Client: What is the target?

Consultant: It is the hydrogenase maturation factor HypA, or possibly one domain of it, from an unclassified member of Candidatus Omnitrophota. The site spans a run of strands near its C-terminus, neighbouring loops and one face of its N-terminal helix.

Client: Here is the target: MHDIMFAGRIVDLLKDKIGKGAEQKHIVVNIALGPFTHVTAESLRSAFRILIEKESLENVVLNIQTNDVVIKCKKCGASEKIIKPVAVCPECGWGDFEIENAEEFVIQSIEIKEA

And the starting design, a 91-residue minibinder: MSKRIPFLRSNGMKLKRSKPYEHDGRTYNAMIFEDDDDDDENLAVITLANPDGSSDFISLYVPKSADTITLNDDDTFTISDGTVIKIEDIQ

Modelled complex:
């Protein structure tokens, strides 16, 4: 569900920024997935492949990475970068913390190389 | 000639609620994240702290109205939309 929604956003952005002639170019879309997302790189690529069947975008490469996020412990005040969900503050073990910049899906950039 | 189209940022999910639970000497954290992109869903995440310092977790999309997660006496979590998650599945 969300993987199809995110893939649709990639397609829409490509249509807006590239337009016609996309098949004549080398296109890389750089994407970050947040550590708390249910969407995987595999599910996103699969959804994208389905959506592009009729769009002349088969040559687009999705470069997908996982972003870190910062948690801030409410007890000890430590700020820690995490790349996977955690149950407790890595510094002190306290279970109540804030999460900053928990972006689930980010289209970071599109790289276009003319043939 | 190469071109790089400027960075685009989607507003991400924000932590709406976090509640720790202790069960059988283990710590769980039940979290609800809100999605700012006008979707009708939130993300529920339940994490388990392992003794070796690692964590296990389960995540799922829930309706936007689902804003709480409660640990029940029968070793299940209930999300306020009625979804039930067995603790044994968080590993």
């Amino acid at each position: 569900m969300h993987d199809i929604m995110f893939a649709g956003r990639i397609v829409d952005l490509l249509k807006d920024k590239i337009g016609k002639g996309a098949e004549q170019k080398h296109i890389v879309v750089n994407i970050a997935l947040g550590p708390f997302t249910h969407v995987t790189a595999e599910s996103l690529r699969s959804a994208f492949r389905i959506l592009i069947e009729k769009e002349s975008l088969e040559n687009v490469v999705l470069n997908i990475q996982t972003n870190d996020v910062v948690i801030k412990c409410k007890k000890c005040g430590a700020s820690e970068k995490i790349i996977k969900p955690v149950a407790v503050c890595p510094e002190c073990g306290w279970g109540d913390f804030e999460i900053e910049n928990a972006e689930e899906f980010v289209i970071q950039s599109i790289e276009i190389k003319e043939a | 000639m190469s071109k790089r189209i400027p960075f685009l940022r989607s507003n991400g999910m924000k932590l709406k609620r976090s509640k720790p639970y202790e069960h059988d000497g283990r710590t769980y954290n039940a979290m609800i994240f809100e999605d700012d992109d006008d979707d009708d869903e939130n993300l529920a995440v339940i994490t388990l702290a392992n003794p070796d310092g690692s964590s296990d977790f389960i995540s799922l999309y829930v309706p936007k109205s689902a804003d709480t997660i409660t640990l029940n006496d029968d070793d299940t979590f209930t999300i306020s939309d009625g979804t039930v998650i067995k603790i044994e599945d968080i590993q």

Consultant: All the structures and outcomes we discuss come from computation, not experiment. Each variant is built on the current lead, meaning the best design so far, and compared with it.

Client: After L15A, does the binder bind the target more or less avidly?

Consultant: Apparently neither; predicted binding looks unchanged, so we keep the starting design. Binder L15, in the third strand, rests against target I99, and alanine still reaches it. Nearby, binder M31 trades target F36 for I99, so small adjustments may make up for the shorter side chain.

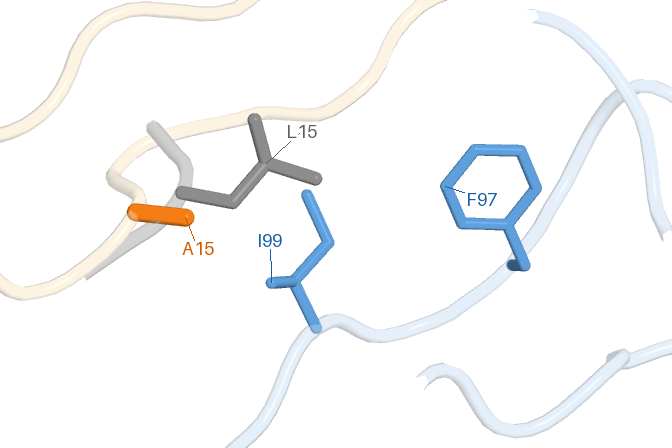
L15A near target F97 and I99, with the old side chain gray, the new one orange and target residues blue. In every panel, a dashed line is a polar contact in that particular model; a bond that most other predictions lack is treated as absent in the text.

Client: Tell me what N29L/S59A does to affinity for the target.

Consultant: It lowers predicted affinity, and no reliable bound arrangement emerges. In the current lead, binder N29 hydrogen-bonds to the backbone of target A87 and G95, and binder S59 to target H38. Neither new side chain can hydrogen-bond, a plausible cause, though I cannot apportion the loss.

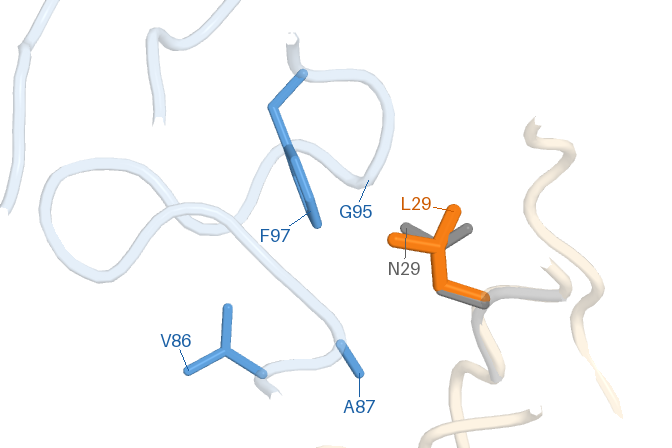
N29L laid onto the earlier design's pose, near target V86, A87, G95 and F97.

Client: What's the binding outcome of S55W?

Consultant: No meaningful shift is predicted, so the current lead stays. Position 55, in the sixth strand, exchanges a hydrogen bond to the backbone of target A87 for nonpolar contact with target F36, I82 and P85. Binder N29 also loses its hydrogen bonds, so gains and losses may cancel.

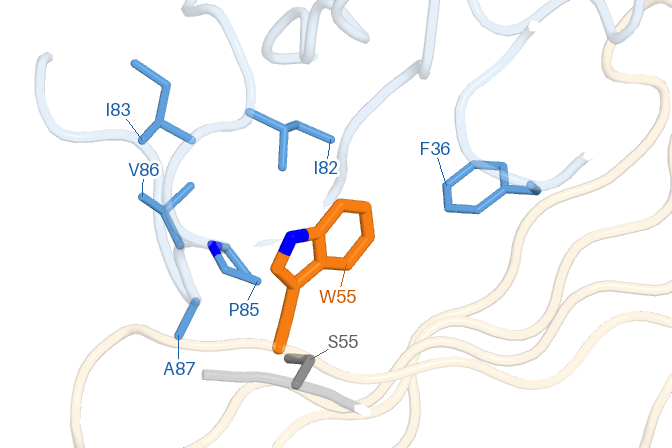
S55W near target F36, I82, P85 and A87.

Client: Which direction does binding move with V45F/F57I/Y61S?

Consultant: Downward in the prediction, with no dependable placement of the binder. In the current lead, binder V45 meets target F36, binder F57 covers target P85, and binder Y61 lies against target H2 and H38 while hydrogen-bonding to E104. Removing two rings and adding another could disturb any of these fits.

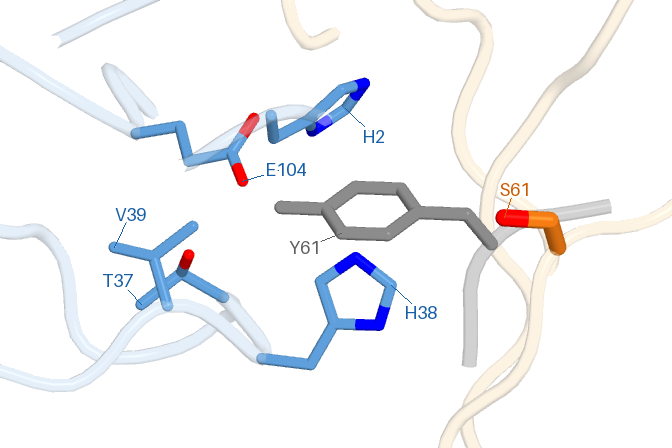
Y61S near target H2, H38 and E104.

Client: After N11Y/L43I, is binding more or less avid?

Consultant: More avid, the modelling suggests, and this becomes the current lead. Binder N11, in the second strand, has no steady contact. Tyrosine lies against target R9 and F105, and its backbone pairs with E104 and F105, as neighbouring strands do in a sheet. Position 43 only grazes the target either way. The tyrosine looks the likelier contributor, but the changes come together.

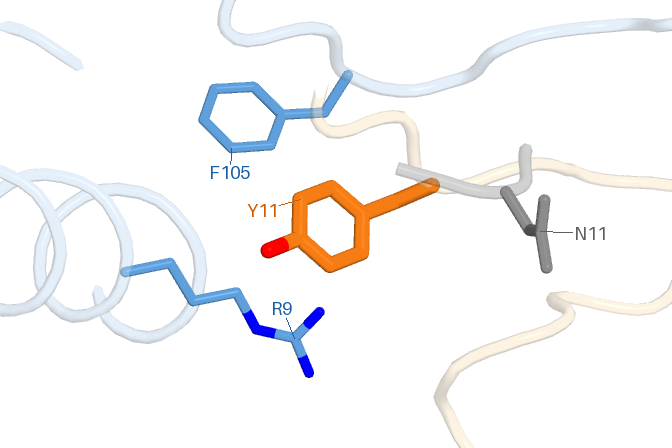
N11Y near target R9 and F105.

Client: Tell me what L15A/F57Y/S59E does to affinity.

Consultant: It is predicted to lower it, and the complex cannot be modelled with confidence. L15A is neutral alone in the starting design, which points toward the other changes. Tyrosine adds a hydroxyl to the ring beside target P85, while glutamate puts a long, charged chain where a small serine bonds to target H38. Either might fit poorly.

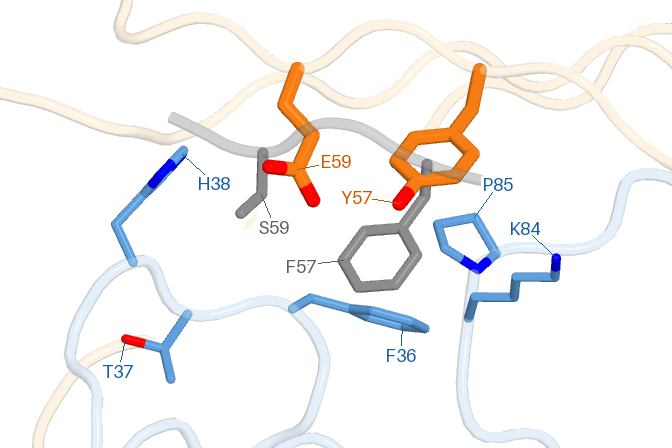
S59E and F57Y near target F36, H38, K84 and P85.

Client: What's the binding outcome of R4Q/P6Q/T27I?

Consultant: A predicted reduction, with no trustworthy docking. In the first strand, binder R4 touches target S109 and binder P6 skims Q108 and S109. In the fourth, binder T27 touches target V88. These modest contacts don't explain the loss.

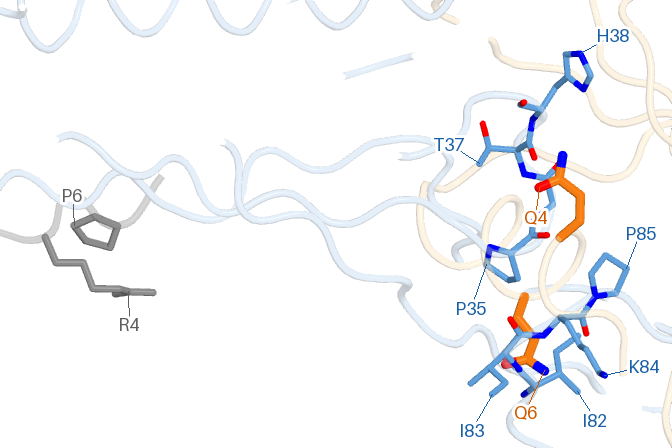
R4Q and P6Q laid onto the earlier design's pose, with target F36, H38, K84 and P85 among the residues drawn.

Client: Which way does binding move with G12P?

Consultant: Upward, as computed, so the proline is carried forward. Both glycine and proline only brush target A102, E103 and E104, but neighbouring binder Y11 gains contact with target F6. Proline restricts the backbone, so my inference is that it holds this segment in a shape suited to the target.

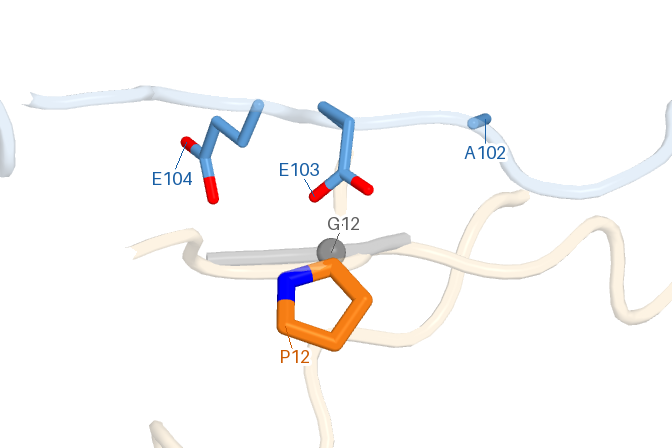
G12P near target A102, E103 and E104.

Client: After R9E/S10R, does it bind more or less avidly?

Consultant: More avidly, going by the prediction, and both changes join the current lead. Binder position 9 keeps its backbone bond to target I107, and as glutamate it forms a salt bridge with the target's own R9. At binder position 10, serine's hydrogen bond to target E103 becomes a salt bridge, and the arginine also leans on target V106. Each new charge meets its opposite, which probably explains the joint gain.

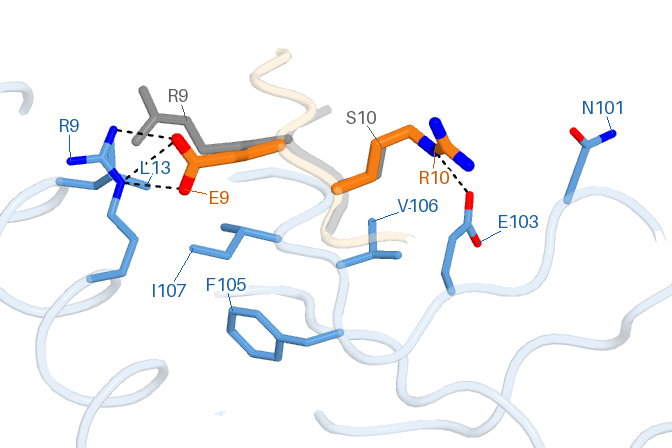
R9E and S10R near target R9, E103, V106 and I107.

Client: Tell me what L8D/N29L/I43Q does to affinity.

Consultant: It lowers predicted affinity sharply. Aspartate at binder position 8 places a charge beside nonpolar target I107. Leucine at 29 touches target P85 and F97 but forfeits the hydrogen bonds to A87 and G95. Glutamine at 43 loses isoleucine's contact with target E104. Both variants containing N29L fare worse, though neither isolates it.

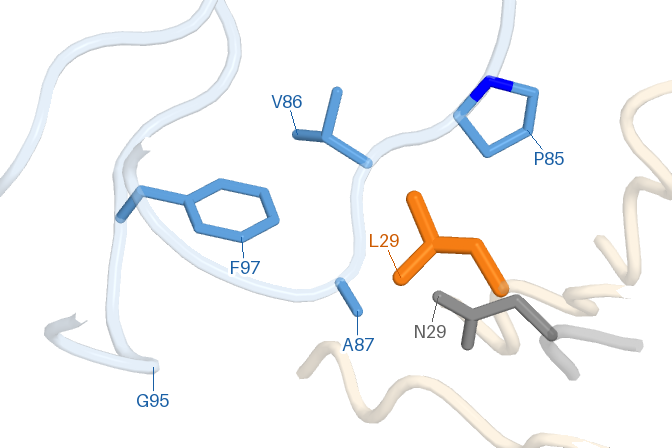
N29L near target P85, A87, G95 and F97.

Client: And the binding outcome of P12V/M13Y?

Consultant: A large reduction is predicted. Valine skims the same residues as proline but lacks its rigidity. Binder M13, in a loop, nestles among target F36, A102, E103 and E104, with a backbone bond to A102. Tyrosine keeps that bond, reaches target G34 and T37, and hydrogen-bonds to the backbone of F36. These extra contacts don't account for a loss; a freer backbone or an awkwardly bulky ring might.

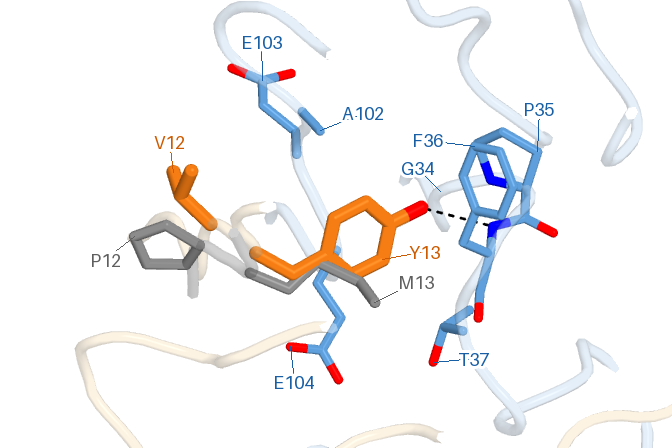
M13Y and P12V near target G34, F36, T37, A102 and E104.

Client: Which direction does binding move with T27K/D35L/S59T?

Consultant: Upward in the model, making this the current lead. Lysine at binder position 27 still touches target V88, and threonine at 59 preserves serine's bonds to target H38. Binder D35, in a loop, hydrogen-bonds to target H2 but sits near the like charge of E104. Leucine gives up that bond and rests against E104 instead. Relieved repulsion may help, as may new backbone pairing of binder F7 and L8 with target Q108 and I107, but no single change can take the credit.

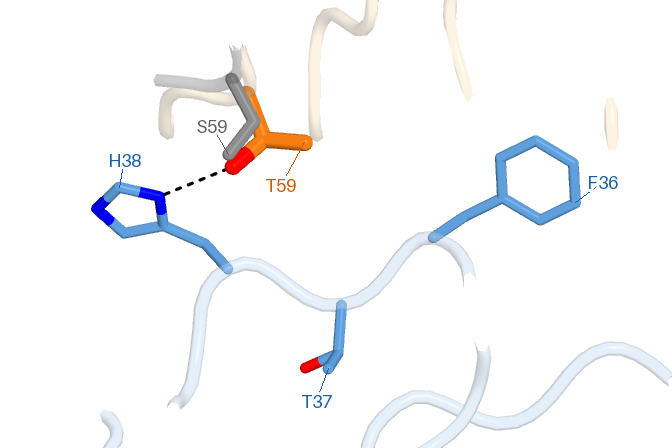
S59T near target F36, T37 and H38.

Client: After Y11N/V45A, is binding more or less avid?

Consultant: Less avid, the prediction suggests. Asparagine at binder position 11 keeps the backbone pairing, still touches target F6 and F105, and adds a hydrogen bond to target R9, but offers less nonpolar surface. Alanine at 45 largely loses valine's hold on target F36 and P85. Thinner packing at either spot could be responsible.

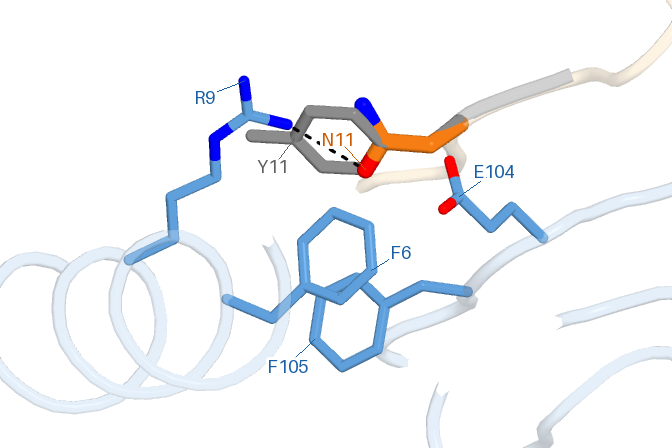
Y11N near target F6, R9, E104 and F105.

Client: Tell me what Y11E does to affinity.

Consultant: It lowers it, by the calculation. Glutamate retains the backbone bonds and the contacts with target F6 and F105, and even gains a salt bridge to target R9. Since this change stands alone, I infer that the two phenylalanines favor an aromatic neighbour over a small polar or charged one, which also fits the asparagine results.

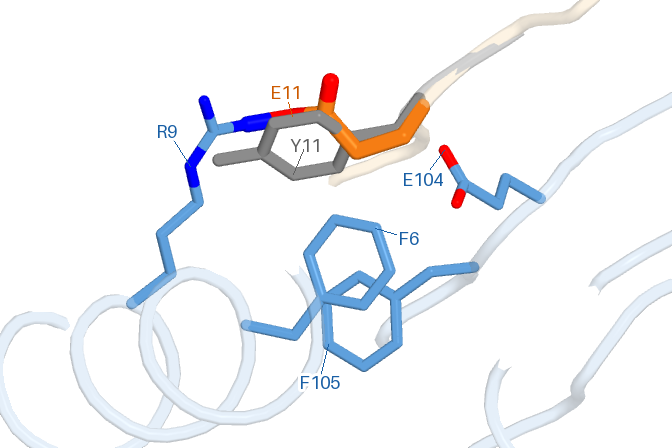
Y11E near target F6, R9, E104 and F105.

Client: What's the binding outcome of L15M/K27Y?

Consultant: No meaningful shift is expected, and the current lead stands. Methionine at binder position 15 keeps contact with target I99 and adds E98, while tyrosine at 27 only grazes target A87 and V88. Both positions seem fairly tolerant, unless their effects offset each other.

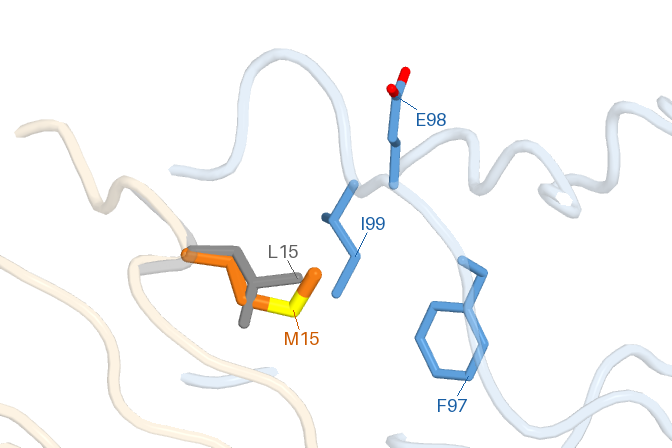
L15M near target F97, E98 and I99.

Client: Which direction does binding move with M13K/T59S?

Consultant: Steeply downward, as predicted. Lysine keeps methionine's contacts and adds hydrogen bonds to the backbone of target P35 and E103, but it brings a charge beside F36 that may be costly to shield from water. Serine keeps the bonds to target H38 while fitting against it less closely. Earlier leads carry that serine, so I suspect the lysine more, without proof.

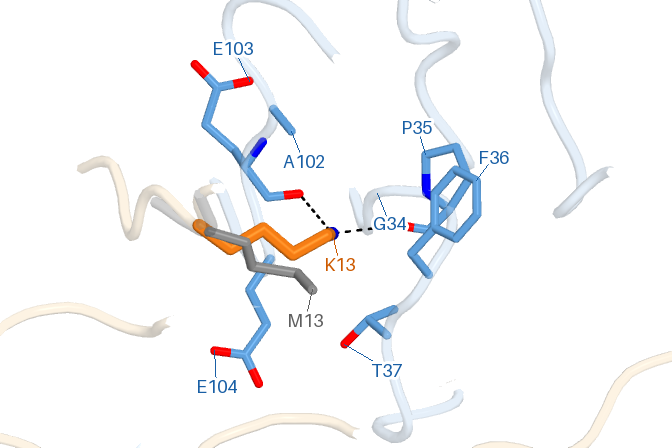
M13K near target P35, F36, A102 and E103.

Client: Which design comes out best overall?

Consultant: The one carrying R9E/S10R/N11Y/G12P/T27K/D35L/L43I/S59T. Its predicted binding is far better than the starting design's, and its interface is modelled with confidence.

Its sequence is: MSKRIPFLERYPMKLKRSKPYEHDGRKYNAMIFELDDDDDENIAVITLANPDGSSDFITLYVPKSADTITLNDDDTFTISDGTVIKIEDIQ

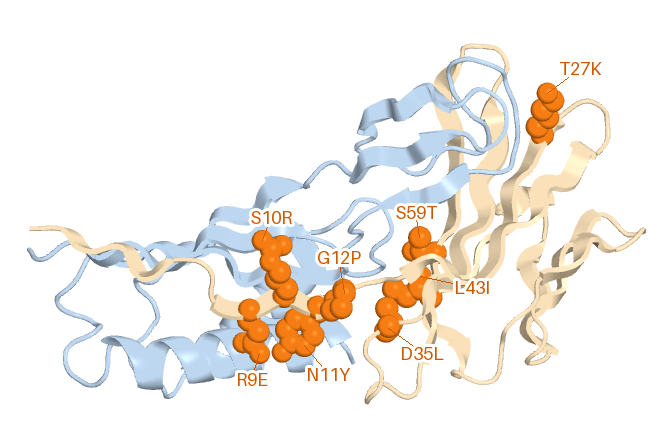
The whole final complex, with the target pale blue, the binder pale orange and side chains that differ from the start as orange spheres.

Client: So what does this target want from a binder?

Consultant: The predictions favor backbone pairing along target A102 to E114, supplied by the binder's first two strands and adjoining loops. On that framework they favor an acid at binder position 9 facing target R9, a base at 10 facing target E103, an aromatic ring at 11 against target F6 and F105, and proline at 12. Flexible, uncharged methionine appears to suit position 13.

Across the rest of the sheet, the favored design sets nonpolar binder M31, F33, V45 and F57 against the patch formed by target F36, P85, F97 and I99. Binder N29 and T47 bond to the backbone around target A87, a small hydroxyl side chain at 59 meets target H38, and binder Y61 bonds to target H2 and E104. Binder positions 15, 27 and 55 look more forgiving.

The predictions argue against glutamate at binder position 11. Less certainly, because these changes come in groups, they discourage lysine or tyrosine at 13, leucine at 29, alanine at 45, loss of the hydroxyl at 59, and an acid beside target I107 or E104. An added hydrogen bond or salt bridge is no guarantee of better predicted binding, particularly where it replaces a good nonpolar fit.